# A minibinder on the edge strand and helices of a DUF5615 protein

The target, a DUF5615 domain-containing protein from *Bradyrhizobium*, offers a surface in two parts: an exposed β-strand beside a partly nonpolar helix face, and a helix running into a basic loop. A 67-residue minibinder pairs its first strand with the former and lays its helices over the latter. All structures and changes in binding described here are computed, not measured.

Target sequence: MFYLIDAQLPPGLAEAMRRSGYDAAHVAEFAMANATDGAIWNEAISRSAVLITKDRDFSLLRAAKRQGPIVLWVRVGNIDNRTLVRQFLAAMPQIVEAVARGEAVIEFVGS

Starting binder, the first lead: GVEIRYGLVRELFRRWLEKNYPEEFRRYDALSPEERAETYRRMRATMDEEAFESFRRFVEEVFREDQ

Folding the sequences together gives this model.
Amino acid sequence: MFYLIDAQLPPGLAEAMRRSGYDAAHVAEFAMANATDGAIWNEAISRSAVLITKDRDFSLLRAAKRQGPIVLWVRVGNIDNRTLVRQFLAAMPQIVEAVARGEAVIEFVGS
Amino acid sequence: GVEIRYGLVRELFRRWLEKNYPEEFRRYDALSPEERAETYRRMRATMDEEAFESFRRFVEEVFREDQ
């Protein structure tokens, strides 16, 4: 399973995921840091990716369609990037389970 | 703490079903959690275009209200 990380999330998340053995990339690695939402969506489709994003509009888009990439919606408050990356990696086993179940939208909810 | 939630679209489907198809909702709601998940996936894949458009509009309205 490939994970595509949107521009609003830190590139260090992709690096940490790869170090832990997950197949992941940040959109900046494809020169897409400033790409439109439509282009990011199509890239996720093209790669059969789980799209990791902070943007609720991708969750709406996925929920409103019969098919599409799994959207992992990161819903966190004011936390630093290091804390976010640590918490995200700790949750990866549960994320993998949800992806394997074929859930359309997965929410990562921070306190 | 972190919580992983993955029932958002199924819950939206459940609410839409209750509102628009109460007989189907009654049967759906009586299923086990696993049977509901399976039935949701099957129904979403096979909904006719009119029903799906109705569901899409419901989803968009819920997201608009939550802004």

Each variant makes one substitution in the current lead, the best binder so far.

## Val2→Met

Val2, on the binder's strand, rests against target Gln87 and Phe108. With methionine here, the predicted association deteriorates sharply. Met2 keeps Phe108 and reaches Gly110 but leaves Gln87, suggesting that a flexible chain fits this site poorly.

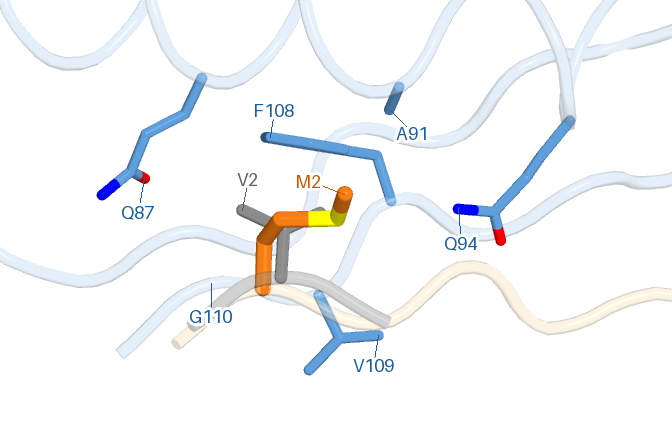
Val2→Met near target Gln87, Phe108 and Gly110, with the old side chain gray, the new one orange and target residues blue. Throughout, dashed lines are the polar contacts of just the one model drawn; the text counts only contacts that most of the models share.

## Phe63→Glu

In the binder's fourth helix, Phe63 lies against target Arg56, Ser59 and Leu60. Due to the glutamate, the modelled interaction is undermined. Glu63 retains only Leu60 and sits near target Asp57, probably trading nonpolar cover for charge repulsion.

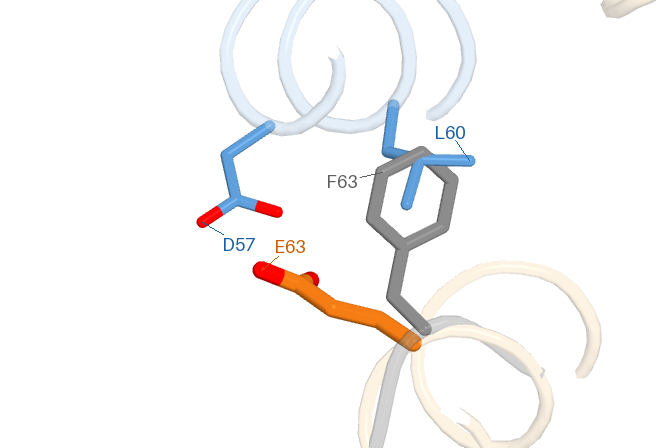
Phe63→Glu beside target Asp57 and Leu60, with the old binder overlaid on the new pose.

## Arg10→Val

Arg10, in the binder's first helix, forms a salt bridge with target Glu103. Predicted binding after the substitution is stronger, and this variant becomes the current lead. Val10 makes no lasting contact, but binder Gly7 gains a backbone hydrogen bond to target Glu107, and binder Leu8 meets target Ser59 and Leu60. The helix may seat better, although the same contacts appeared with Phe63→Glu and cannot alone explain the gain.

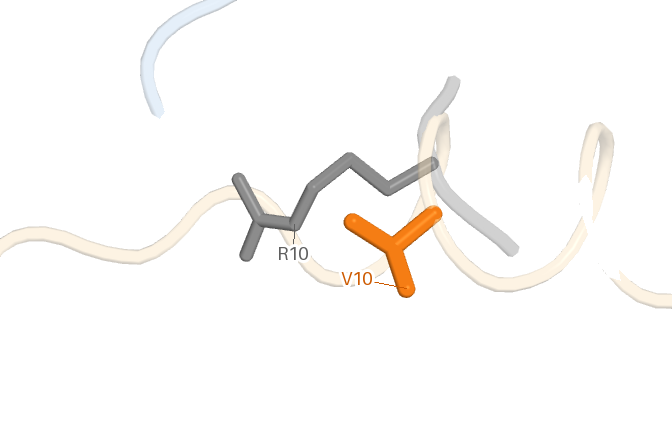
Arg10→Val, with the old binder overlaid on the new pose and no target residue close enough to show.

## Tyr6→Ala

Tyr6, in the loop after the binder's strand, hydrogen-bonds to target Arg101 and leans on Glu103 and Ile106. For the alanine variant, the computed association is disfavored relative to the current lead. Ala6 only grazes Glu103, Val105 and Glu107; a methyl group apparently replaces neither the ring's packing nor the hydrogen bond.

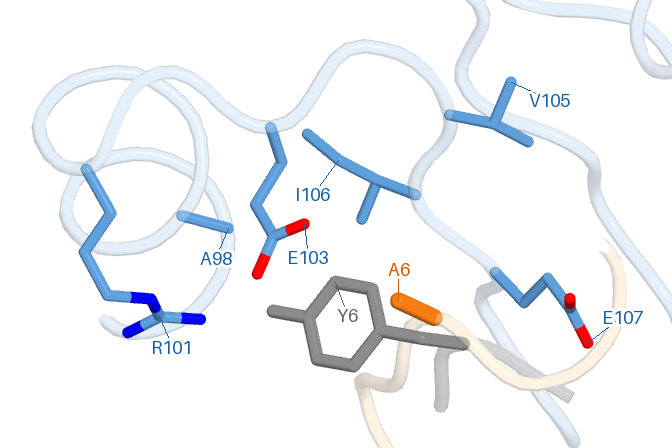
Tyr6→Ala among target Arg101, Glu103, Val105, Ile106 and Glu107.

## Glu49→Asp

Glu49, in the binder's fourth helix, pairs with target Arg66. The shorter acid seems inconsequential for predicted binding, and the lead stays. Asp49 keeps the salt bridge, presumably because the flexible arginine accommodates either length.

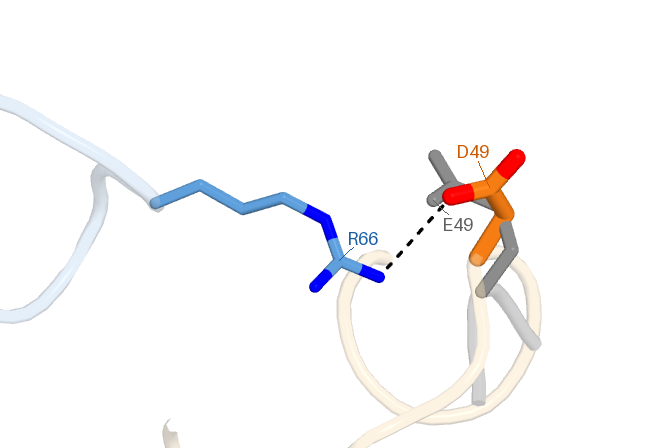
Glu49→Asp beside target Arg66.

## Glu3→Arg

Binder Glu3 joins the two strands through a backbone hydrogen bond with target Val109. With arginine here, the modelled association seems to hold, and the substitution is not kept. Arg3 preserves that bond, touches Gln87 and Phe108, and hydrogen-bonds to Ser111, while binder Gly1 releases Ser111. The backbone probably matters more here than the charge.

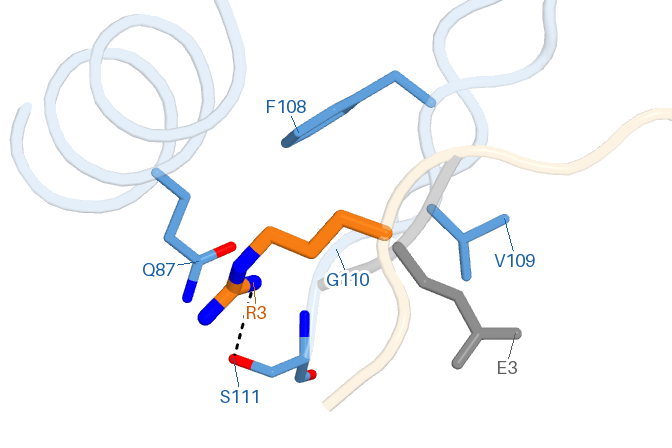
Glu3→Arg near target Gln87, Phe108, Val109 and Ser111.

## Phe52→Leu

Phe52, in the binder's fourth helix, covers target Ala64, Lys65 and Arg66. Due to the leucine, the predicted interaction is severely undermined. The complex cannot be modelled reliably, so the new contacts are unknown, and the loss of the broad ring is only a tentative explanation.

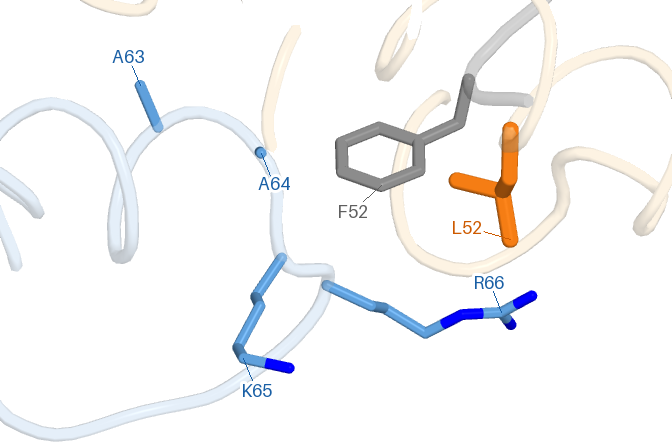
Phe52→Leu near target Ala64, Lys65 and Arg66.

## Arg41→Lys

From the binder's third helix, Arg41 rests on target Arg101 and forms a salt bridge with Glu103. Binding after the change is predicted to be much weaker. Lys41 keeps the bridge and hydrogen-bonds to the Arg101 backbone, but no longer packs against that residue, and binder Arg44 loses its bonds to the target backbone. Charge alone appears insufficient; arginine's flat guanidinium group may help position this helix.

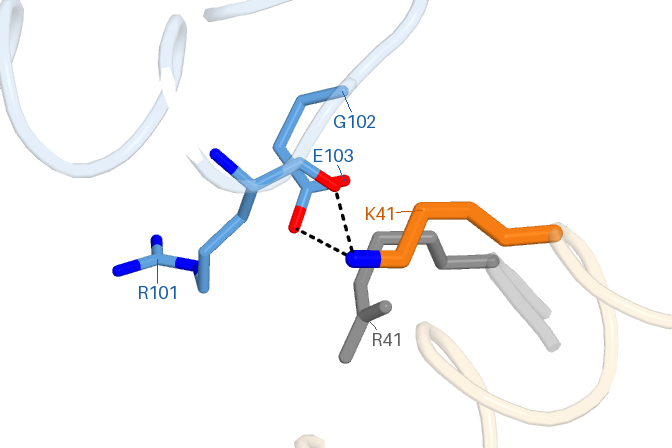
Arg41→Lys beside target Arg101 and Glu103.

## Arg56→Asp

The binder's own Arg56, in its fourth helix, touches target Ala64. For the aspartate variant, the computed association is strongly disfavored relative to the current lead. Asp56 still touches Ala64, so the contacts do not explain the loss. Aspartate's low helix propensity may contribute.

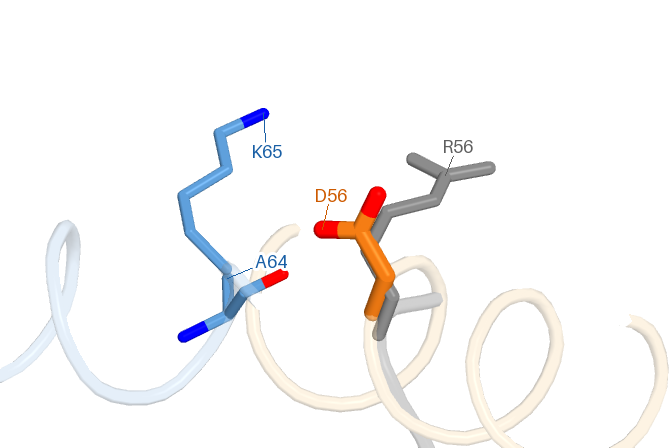
Binder Arg56→Asp near target Ala64 and Lys65.

## Val9→Asn

Val9, in the binder's first helix, sits against target Val105. Asparagine here seems highly unfavorable to predicted binding. Asn9 touches Ala63 instead, while binder Tyr6 loses target Arg101 and Ile106, and binder Gly7 loses target Glu107. A polar amide in this nonpolar spot probably unsettles the surrounding segment.

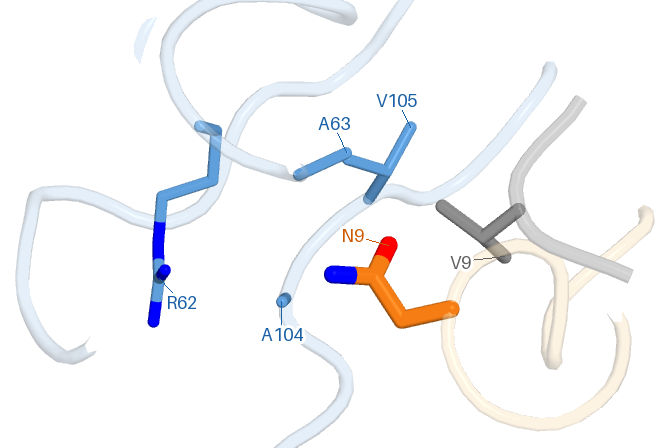
Val9→Asn near target Ala63 and Val105.

## Gly7→Ala

Gly7 opens the binder's first helix with a backbone hydrogen bond to target Glu107. With alanine, the modelled association seems to hold, and the lead is unchanged. Ala7 makes the same bond, so there appears to be room for a methyl group but little use for it.

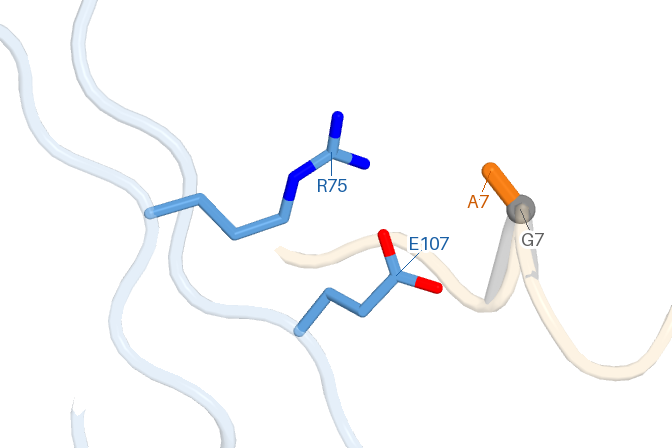
Gly7→Ala near target Arg75 and Glu107.

## Val2→Phe

Binder Val2 still lies against target Gln87 and Phe108. Due to the phenylalanine, the predicted interaction is reinforced, and this variant becomes the current lead. Phe2 keeps both partners and extends to Val76, Ile79 and Gly110, while binder Ile4 gains target Ile106. Given methionine's result, size alone is an unlikely cause; the rigid ring probably matches the shape of this largely nonpolar pocket.

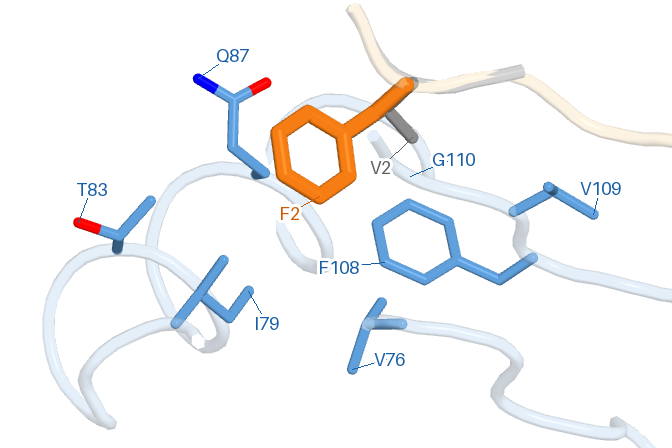
Val2→Phe among target Val76, Ile79, Gln87, Phe108 and Gly110.

## Phe52→Leu alongside Phe2

In the new lead, Phe52 again spans target Ala64, Lys65 and Arg66. Binding after its replacement is predicted to be much weaker. This time contacts can be assigned: Leu52 reaches only Arg66, and binder Leu8 leaves target Ser59 and Leu60. Both leucine variants suggest that this stretch calls for a broad, flat side chain.

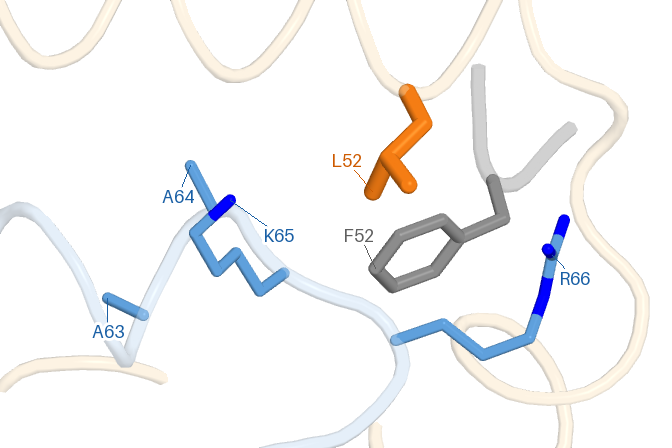
Phe52→Leu near target Ala64, Lys65 and Arg66.

## Glu49→Asp alongside Phe2

Binder Glu49 remains paired with target Arg66. For the aspartate variant, the computed association is on par with the current lead, which is retained. The salt bridge again survives, suggesting that side-chain length matters little here.

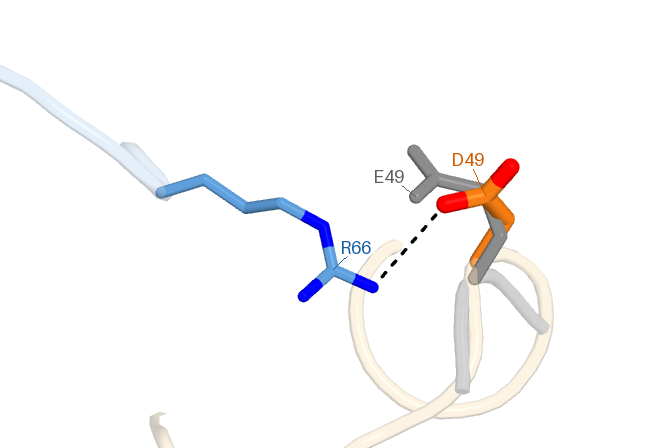
Glu49→Asp beside target Arg66.

## Ala37→Arg

Ala37, in the binder's third helix, has no persistent contact with the target. Arginine here seems unfavorable to predicted binding. Arg37 finds no partner either, but binder Arg41 stops packing against target Arg101, and binder Arg44 loses its bond to the backbone of target Arg62. Another bulky cation, one turn from Arg41, may disturb these arginines indirectly.

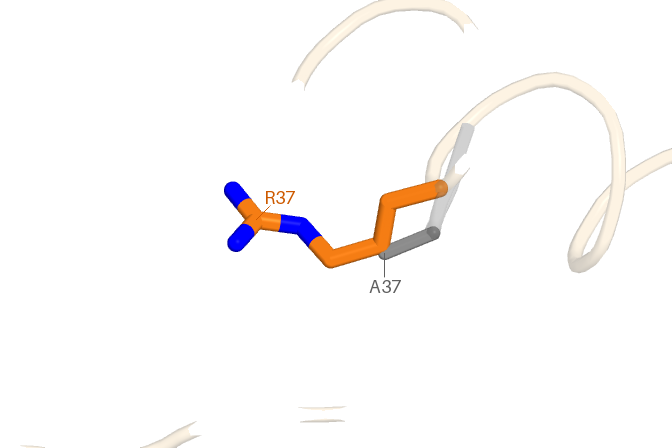
Ala37→Arg, with no target residue close enough to show.

## Arg44→Leu

Arg44, on the same binder helix, hydrogen-bonds to the backbone of target Arg62, Ala63 and Lys65 and touches Ala104. With leucine, the modelled association deteriorates. Leu44 offers only a backbone hydrogen bond to Arg66. The arginine probably caps the carbonyls at the end of the target helix, which a hydrocarbon cannot do.

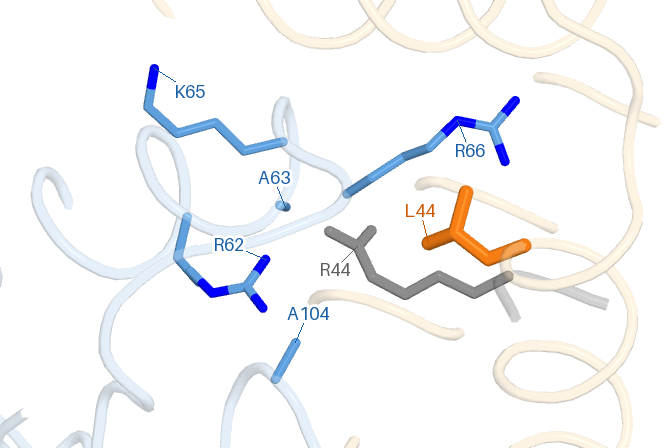
Arg44→Leu near target Arg62, Ala63, Lys65, Arg66 and Ala104.

## Tyr6→Asn

Binder Tyr6 still hydrogen-bonds to target Arg101 and rests on Glu103 and Ile106. Due to the asparagine, the predicted interaction is severely undermined. Asn6 hydrogen-bonds to Glu103 but gives up Arg101 and Ile106. As with alanine, the missing ring is a likely cause, and a new polar contact does not appear to compensate.

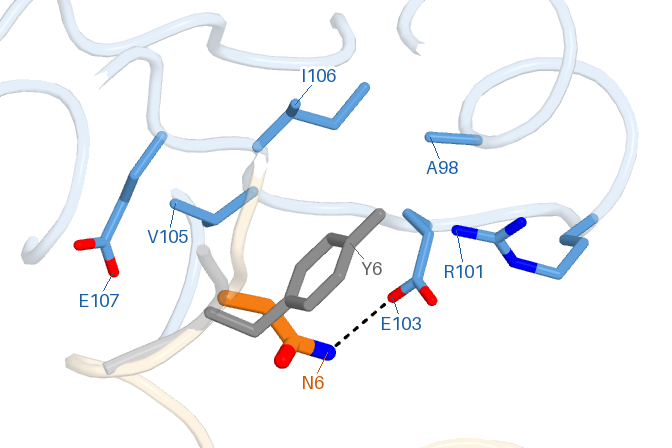
Tyr6→Asn near target Arg101, Glu103 and Ile106.

## What the target asks of a binder

The best design carries Arg10→Val and Val2→Phe. It is predicted to bind much more strongly than the starting binder, and its interface is modelled with confidence.

Final binder: GFEIRYGLVVELFRRWLEKNYPEEFRRYDALSPEERAETYRRMRATMDEEAFESFRRFVEEVFREDQ

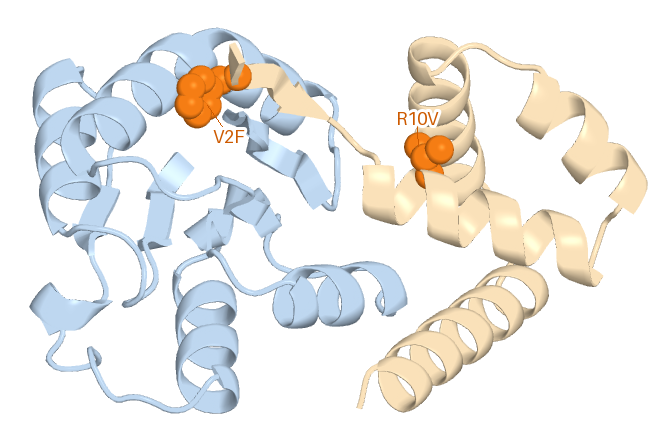
The final complex, with the target pale blue, the binder pale orange and the side chains that differ from the start as orange spheres.

Along the target's strand, the predictions favor backbone pairing with Glu107 and Val109, supported by well-fitted side chains. These are phenylalanine at binder position 2 for the pocket around target Phe108, tyrosine at 6 for target Arg101 and Ile106, and nonpolar valine at 9 against target Val105. At binder position 10, valine is preferred to a salt-bridging arginine.

Over the target's helix and loop, they favor phenylalanines at binder positions 52 and 63, covering target Ala64 to Arg66 and Leu60 respectively. They also favor binder Arg41 against target Arg101 and Glu103, and binder Arg44 bonded to the target backbone. Binder position 49 accepts either acid opposite target Arg66, position 3 tolerates charge reversal, and position 7 takes glycine or alanine.

The predictions argue against replacing the binder's interface rings with smaller or polar groups, and against methionine at 2, asparagine at 9, arginine at 37, lysine at 41, leucine at 44 and aspartate at 56. Keeping a residue's charge or hydrophobicity is not always enough, because this surface also appears to select for shape.